A methionine on one of the target's helices lay near the middle of the site, beside the edge of a strand and among several acidic side chains. The target was a bacterial DNA-binding response regulator, possibly a single domain of it, and the binder was a helical miniprotein of 63 residues. All structures and binding outcomes described here came from computation, and none was measured.

Target sequence: MEKKKILVVEDTPELVYQYKIRLNAAGFEVHTAADGNKGLEMARSIYPDLILLDLMLPEVDGYRICRFIKFDKEFEHIPIIIVTARSLESDTELAMEAGADAYYVKPVNWQELLINMNDLISANERNTTKKQAESNKQG

Starting binder sequence: MDFDELSEDERAIFREFFRKYKTNPRILREFREEFRRIVEENPDPEVRVRKGLELYERFERRQ

Computed backbone of the complex, before any changes:
């Protein structure tokens, strides 16, 4: 059975290390990007089952990465959970408008995060099956 | 959904729901999808607001 792929877009080495340990222990295949441009490239090339995205990235606004993925029909189904130190209500509003599936303020409740990641991935598996069936009827 | 096409009152409903449930992606997806349907079925912003608030209340009861 193929492991689910998680893309982590985070530039803080200590947190990337924590992600790798915890997500590998949970049975995920972990991929990491330290900036938004690399994150976007990897989202399109590895086609992850879920993205964990920090907003405070060098070079590119994390909201922009979220929008690029969510407003592209090929990739819009990929769940994006924002995990960030930014905690203003305006930050959560921008995340909502960008299409984020959830928003966590650091420090992370790991148990809650893992549960929600699994829920989103499972829901996506059902949507992929439904999308395939709808495509077959389109012809 | 294009938030630029929504009235401020409609956006406020979304904003408050997301703020309250931001760590619950399943509920956020359900709310977003049902609200999208309300917008598609109702061209009048005042009707959208009323139905959006009723939707919000319905989700609150599930919790």
């Amino acid at each position: 059975m193929e492991k689910k792929k998680i893309l982590v877009v985070e530039d803080t080495p200590e947190l990337v290390y924590q992600y790798k340990i915890r997500l590998n222990a949970a049975g995920f295949e972990v991929h990491t990007a330290a900036d938004g441009n690399k994150g976007l490239e990897m989202a399109r090339s590895i086609y992850p089952d879920l993205i964990l995205l920090d907003l405070m990235l060098p070079e590119v606004d994390g909201y922009r990465i979220c929008r690029f993925i969510k407003f592209d029909k090929e990739f819009e189904h990929i769940p994006i959970i924002i995990v960030t130190a930014r905690s203003l209500e305006s930050d959560t509003e921008l995340a909502m408008e960008a299409g984020a599936d959830a928003y966590y303020v650091k420090p992370v409740n790991w148990q809650e995060l893992l549960i929600n990641m699994n829920d989103l991935i499972s829901a996506n598996e059902r949507n992929t099956t439904k999308k395939q069936a709808e495509s077959n009827k389109q012809g | 959904m294009d938030f630029d096409e929504l009235s401020e009152d409609e956006r406020a409903i979304f904003r408050e729901f997301f703020r309250k449930y931001k760590t619950n992606p399943r509920i956020l997806r359900e709310f977003r999808e049902e609200f999208r349907r309300i917008v598609e079925e109702n061209p009048d912003p005042e009707v959208r607001v009323r139905k959006g608030l009723e939707l919000y209340e319905r989700f609150e009861r599930r919790q």

The methionine was M96. Every target residue discussed here has a number of 70 or above, so lower numbers always belong to the binder. In the starting model, the binder's F3, F14 and F18 gathered around M96, while R15 and R19 faced E93 and E89 on the same target helix. A binder loop carrying K22 and T23 ran along the target's strand at Y103 and Y104. The binder's second helix followed, with P25 resting against D101, A102, N116 and L120, R29 paired with D101, and R32 hydrogen-bonded to the backbone of M96 and A100. Each step below edited the best design so far, called the parent, and was compared with it.

The first step combined R15L, K22Q and E60D. Put simply, these edits were predicted to make the binder stick to the target far more tightly. In the first helix, R15 had formed a salt bridge with E93. Leucine gave that up but still lay against E93 and also reached M96, extending the nonpolar cover over the methionine. In the loop, Q22 retained the lysine's backbone pairing and packing with Y103 and added a hydrogen bond to that residue's backbone. Nearby, R19 gained hydrogen bonds to T92 and the backbone of E89. Position 60, in the third helix, made no lasting contact either way. The gain could not be assigned to one edit, and all three passed into the new parent.

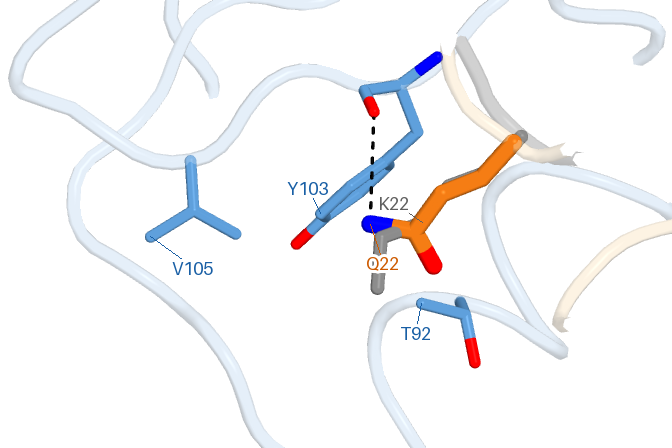
K22Q with target residues T92, Y103 and V105; in the close-ups the old side chain is gray, the new one orange and the target's residues blue. In every panel, a dashed line is a polar contact in that particular model; the text follows the consensus of the predictions, so the two can differ.

The next step was R26L, in the second helix. This variant showed better predicted binding. The arginine had found no stable partner, whereas leucine settled against D119 and L120. A nonpolar side chain probably suited this spot because it could shield the target's L120 from water, extending the patch already touched by P25. The edit was carried forward.

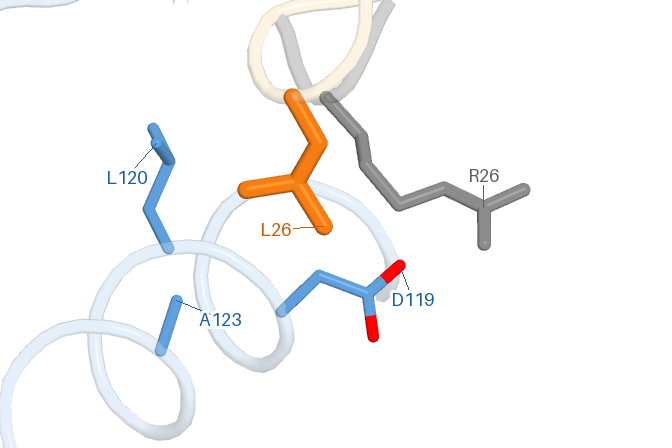
R26L with target residues D119, L120 and A123.

F14W, T23R and P25V came next. Against the parent, this set was predicted to perform far worse. The variant could not be placed reliably on the target, so only the old contacts offered clues. F14 had touched M96, T23 had lain against Y104 with hydrogen bonds to E112 and N116, and P25 had nestled between the target's strand and a helix. Larger residues at 14 and 23 may have crowded the interface, or losing proline may have loosened the start of the second helix.

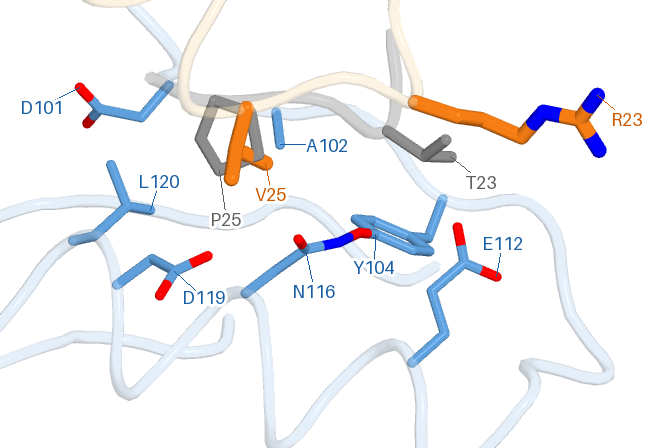
P25V and T23R with target residues including D101, A102, Y104, E112, N116 and L120.

The following step made R29A, V49A and F59I. In the prediction, these edits left the binder sticking about as tightly as before. Alanine removed R29's salt bridge with D101 and its hydrogen bond to N124, and P25 also lost touch with D101. Positions 49 and 59, in the third helix, had no persistent contact with the target. The contacts did not explain why these losses cost so little, and the parent was retained.

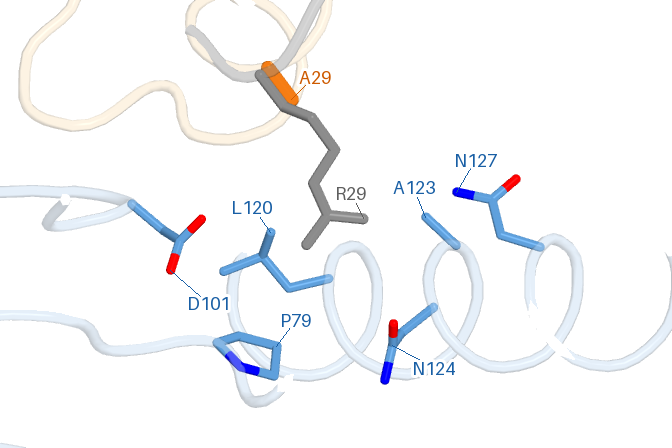
R29A with target residues including D101, L120 and N124.

R62A was then tested alone. The variant showed essentially unchanged predicted binding. Neither arginine nor alanine engaged the target from this position near the end of the third helix, which fitted the neutral result. The edit was not adopted at this step.

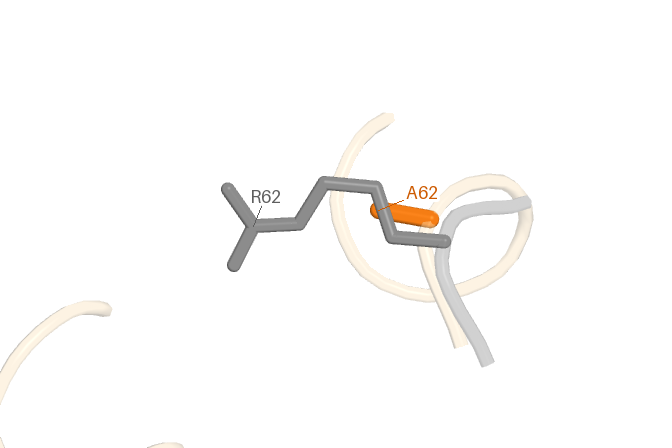
R62A, with no target residue close enough to be drawn.

The next set comprised R19I, L28V and R32E. It was predicted to fall far short of the parent, and no dependable model of the complex emerged. R19 had formed a salt bridge with E89 and hydrogen bonds to its backbone and to T92, none of which an isoleucine side chain could supply. L28 had only grazed D101 and A102. R32 had donated a hydrogen bond to the backbone of A100, and glutamate would instead bring negative charge toward neighboring D101. The edits at 19 and 32 were both plausible causes.

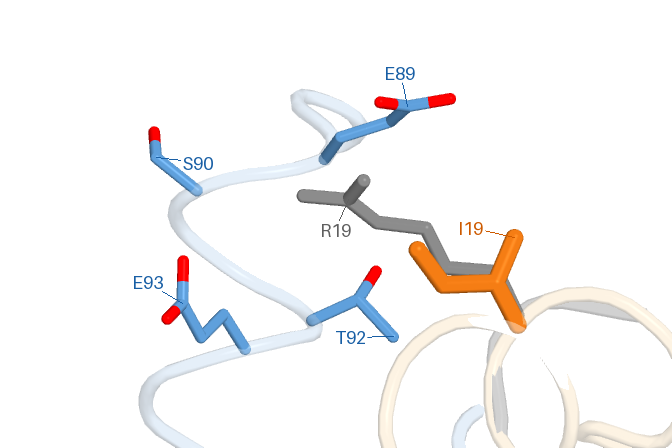
R19I with target residues E89, S90, T92 and E93.

F18Y, P25D and L26Y followed. Together they were expected to make the binder stick far less tightly, and its position on the target became uncertain. F18 had fitted among T92, A95, M96 and Y103, where an added hydroxyl might lack room or a partner. Aspartate at 25 would set a negative charge beside D101, and tyrosine at 26 would put a larger, more polar group against L120. Any of these could have contributed.

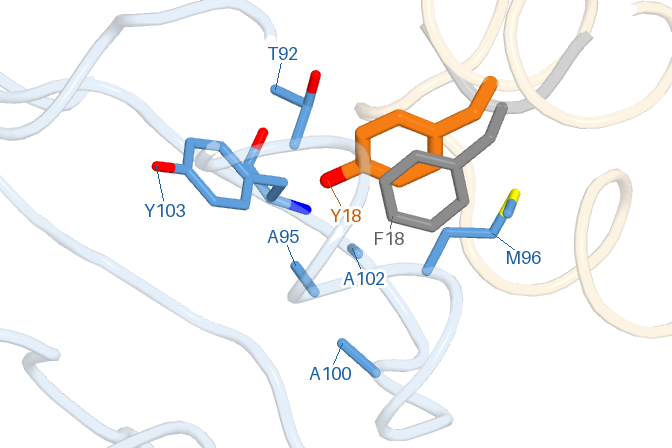
F18Y, laid onto the earlier design's pose, with target residues including T92, A95, M96 and Y103.

Another step joined F18Y with Q22D and L26F. This variant showed far poorer predicted binding, again without a trustworthy bound arrangement. Aspartate is shorter than glutamine and has no side-chain hydrogen bond donor, so it may have served poorly beside the backbone of Y103. Phenylalanine changed the shape presented to D119 and L120. The recurrence of F18Y cast suspicion on that edit without isolating it.

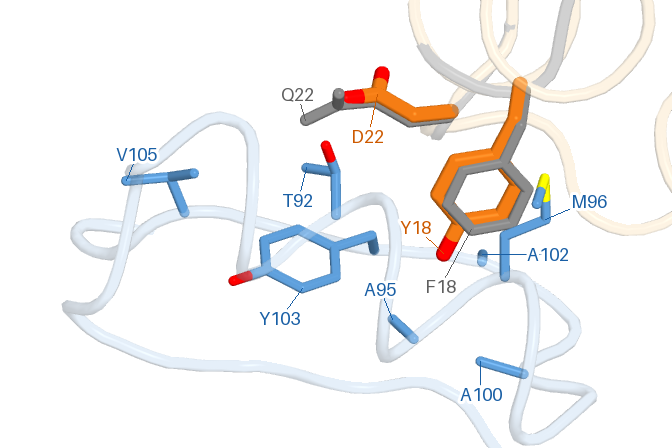
F18Y and Q22D, laid onto the earlier design's pose, with target residues including T92, M96, Y103 and V105.

F18W, R19Q and P25Q were then combined. The set was predicted to underperform the parent by a wide margin and gave no convincing placement on the target. Tryptophan may have been too large for the space between M96 and Y103. Glutamine at 19 could not form the salt bridge with E89, and glutamine at 25 replaced a compact ring with a flexible polar chain. With all three contact points disturbed, their effects could not be separated.

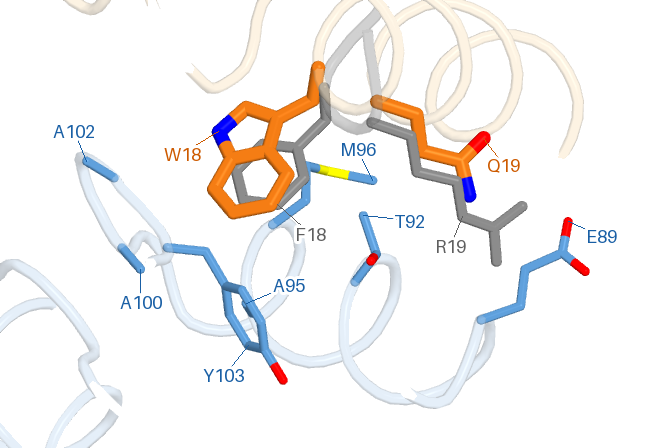
F18W and R19Q with target residues including E89, T92, M96 and Y103.

The next step made the single edit R29Q. Put simply, it was predicted to make the binder stick less tightly. Glutamine preserved the hydrogen bond to N124 but lost the salt bridge with D101, and P25 again came away from D101. This suggested that the positive charge was useful. Alanine had removed the same charge with no net penalty, however, so either its companions V49A and F59I had compensated or glutamine carried a cost of its own.

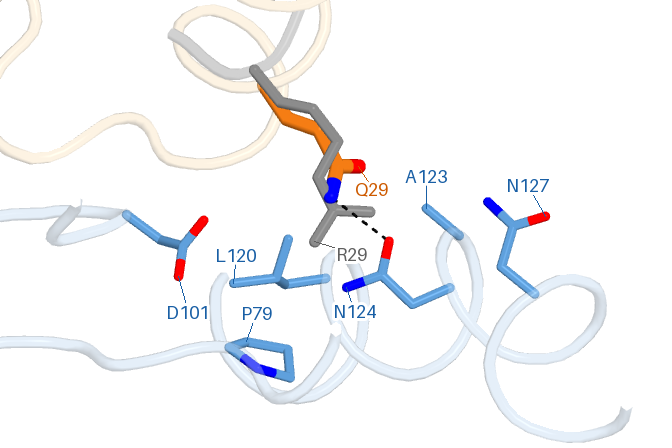
R29Q with target residues including D101, L120 and N124.

F14Y, L26M and L28M were tried together. The variant showed poorer predicted binding. Y14 still touched M96, M26 kept D119 and L120 while reaching A123, and M28 only brushed D101. R32 even gained a salt bridge with D101, so the contacts did not account for the decline. Flexible methionines or the added hydroxyl may have carried costs that outweighed the new interactions.

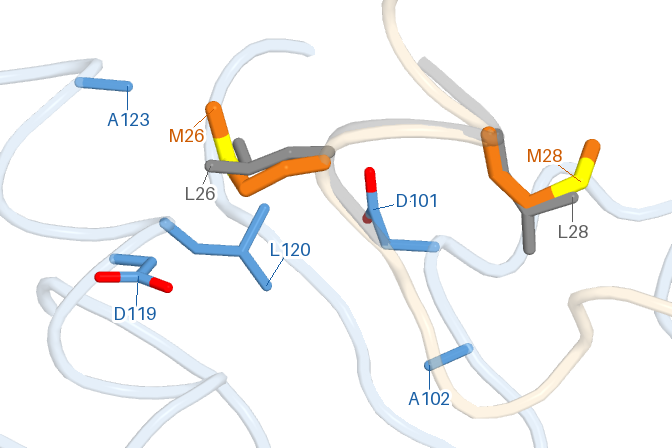
L26M and L28M with target residues D101, A102, D119, L120 and A123.

L53R, in the third helix, came next. It was predicted to roughly match the parent. Neither side chain held any contact with the target. Elsewhere, R32 lost its hydrogen bond to the backbone of A100, which suggested that this bond was not critical. The parent kept its leucine.

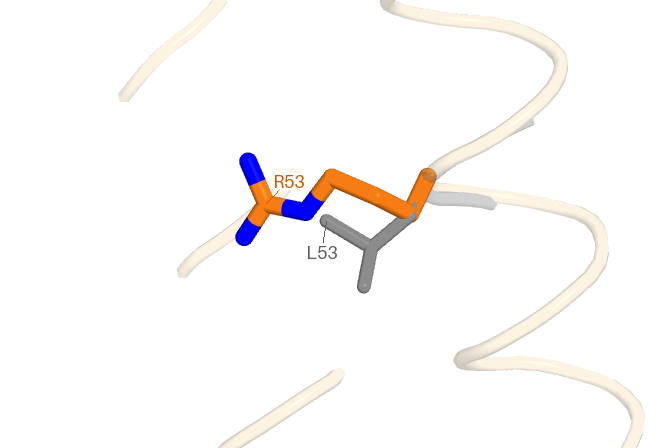
L53R, with no target residue close enough to be drawn.

The following step combined F3Y, L26F and R32K. These edits were expected to make the binder stick far less tightly. Y3, near the amino terminus, still lay against M96 and E97. F26 touched D119 and A123 but no longer L120, while K32 lost the bond to A100 and R29 lost its bond to N124. Since the A100 bond had just appeared dispensable, the departure from L120 was a more attractive explanation, though L26F was never tested alone.

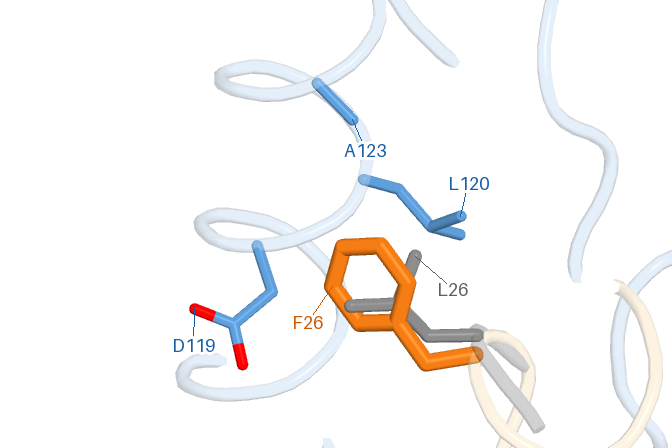
L26F with target residues D119, L120 and A123.

V49A, F59I and R62A were then brought together. This variant showed better predicted binding. None of the three third-helix positions had a lasting target contact before or after, so the contacts offered no explanation. An indirect effect on how the binder's helices packed was possible. R62A had been neutral alone, and the other two had been neutral alongside R29A, consistent with their having offset a loss there. All three entered the new parent.

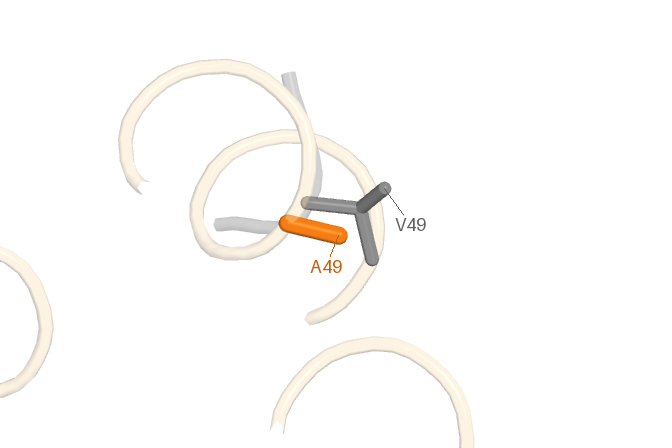
V49A, with no target residue close enough to be drawn.

The next edit was R19Y. It was predicted to underperform the parent. Tyrosine lay against E89 and T92, but the salt bridge and the hydrogen bonds to those residues were gone. Covering this polar end of the target helix was apparently no substitute for arginine's charge and hydrogen bond donors, a reading that also fitted the earlier sets containing R19I and R19Q.

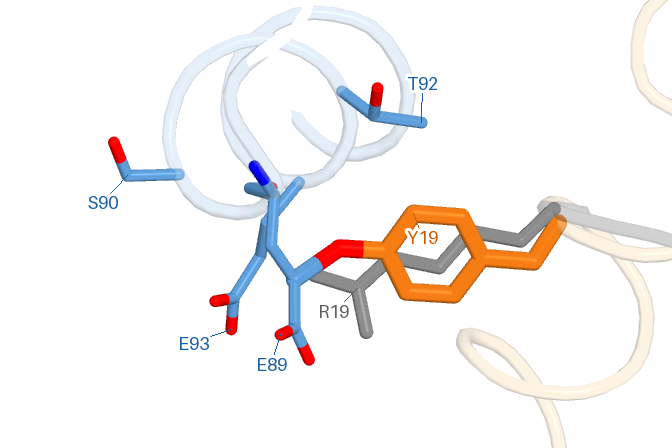
R19Y with target residues E89, S90, T92 and E93.

F3Y, T23W and P25L followed. In the prediction, they made the binder stick far less tightly and left its placement unresolved. Tryptophan could hardly reproduce the small threonine's hydrogen bond to E112, and leucine would need more room than proline between A102 and L120. The tyrosine added a hydroxyl near M96 and E97. Every replacement of P25 had accompanied a large predicted loss, although always with other edits.

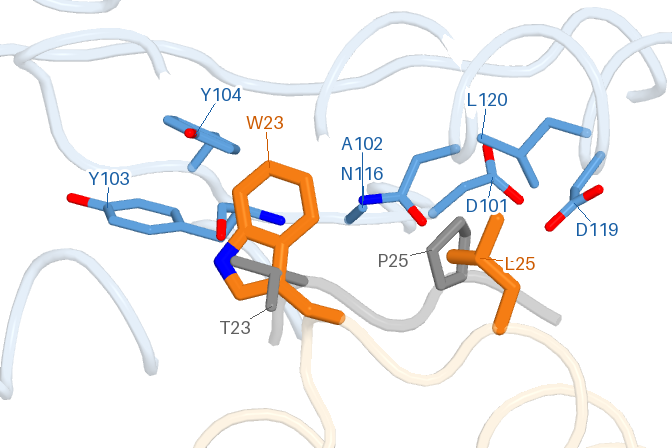
P25L and T23W with target residues including D101, A102, Y104, N116 and L120.

The reversion L26R was then made alone. The variant showed poorer predicted binding. Arginine gave up the packing against D119 and L120 and sat near the target's R126, where like charges would be expected to repel. A new backbone hydrogen bond between T23 and Y104 did not make up the difference. Leucine had now been favored over arginine in both directions, and it stayed.

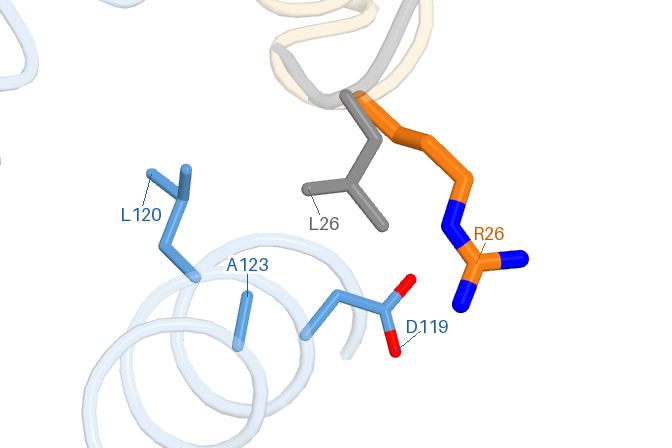
L26R with target residues D119, L120 and A123.

The next set was F3I, L15R and T23I. Against the parent, it was predicted to do far worse. I3 lost M96 and only skimmed E97. R15 recovered its salt bridge with E93 but also left M96, and R19 lost the hydrogen bonds that had appeared in the first step. I23 retained the contact with Y104 and the backbone bond to N116 but had no hydroxyl for E112. Uncovering M96 and thinning the hydrogen bonds probably both mattered, and the restored salt bridge did not compensate.

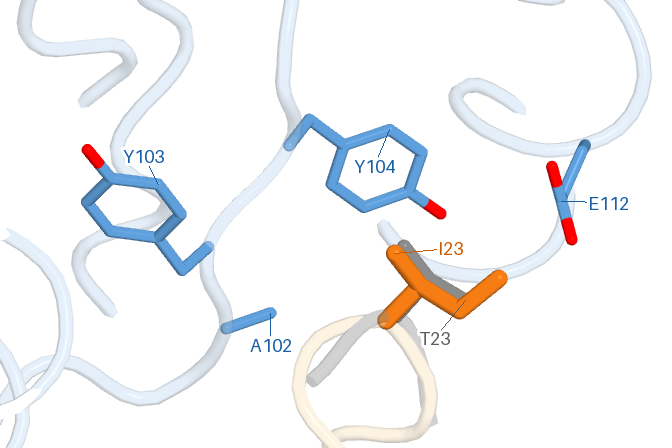
T23I with target residues A102, Y103, Y104 and E112.

F3M was tested next. Put simply, it was predicted to leave the binder sticking much as before. Methionine lay against M96 and E97 as phenylalanine had, suggesting that a nonpolar side chain with enough reach could serve here without an aromatic ring. The parent kept F3.

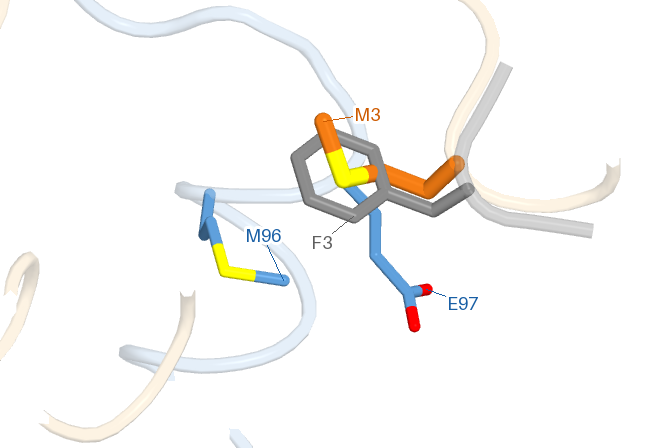
F3M with target residues M96 and E97.

The best design overall therefore carried R15L, K22Q, R26L, V49A, F59I, E60D and R62A. It was predicted to bind far better than the starting design, and its interface was modelled with confidence.

Final binder sequence: MDFDELSEDERAIFLEFFRKYQTNPLILREFREEFRRIVEENPDPEVRARKGLELYERIDRAQ

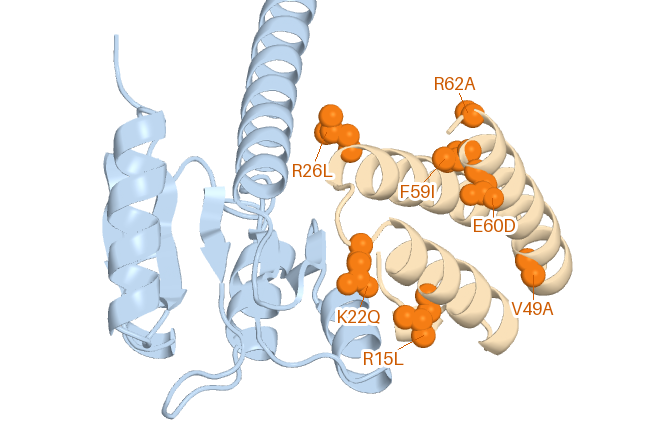
The whole final complex, with the target in pale blue, the binder in pale orange and the side chains that differ from the start as orange spheres.

The predictions favored a binder that surrounded the target's M96 with nonpolar side chains: phenylalanine or methionine at 3, phenylalanine at 14 and 18, and leucine at 15. Along the strand, they favored Q22 pairing with Y103 and the small, hydroxyl-bearing T23 reaching E112. Beside L120 they favored compact P25 and aliphatic L26, while arginines at 19 and 29 met the target's E89 and D101. Single edits directly supported L26, R19 and R29, and the other preferences, apart from the tolerance for methionine at 3, rested on edits made in groups.

The changes to avoid, by the same predictions, were arginine at 26, tyrosine at 19 and glutamine at 29. Less certainly, the models also disfavored larger or more polar rings around M96, aromatic residues at 26, bulky residues at 23, any replacement of P25, and acidic side chains near D101. Overall, they favored closely fitted nonpolar cover for M96 and L120, with hydrogen bonds along the strand and positive charges placed where an acidic partner was within reach.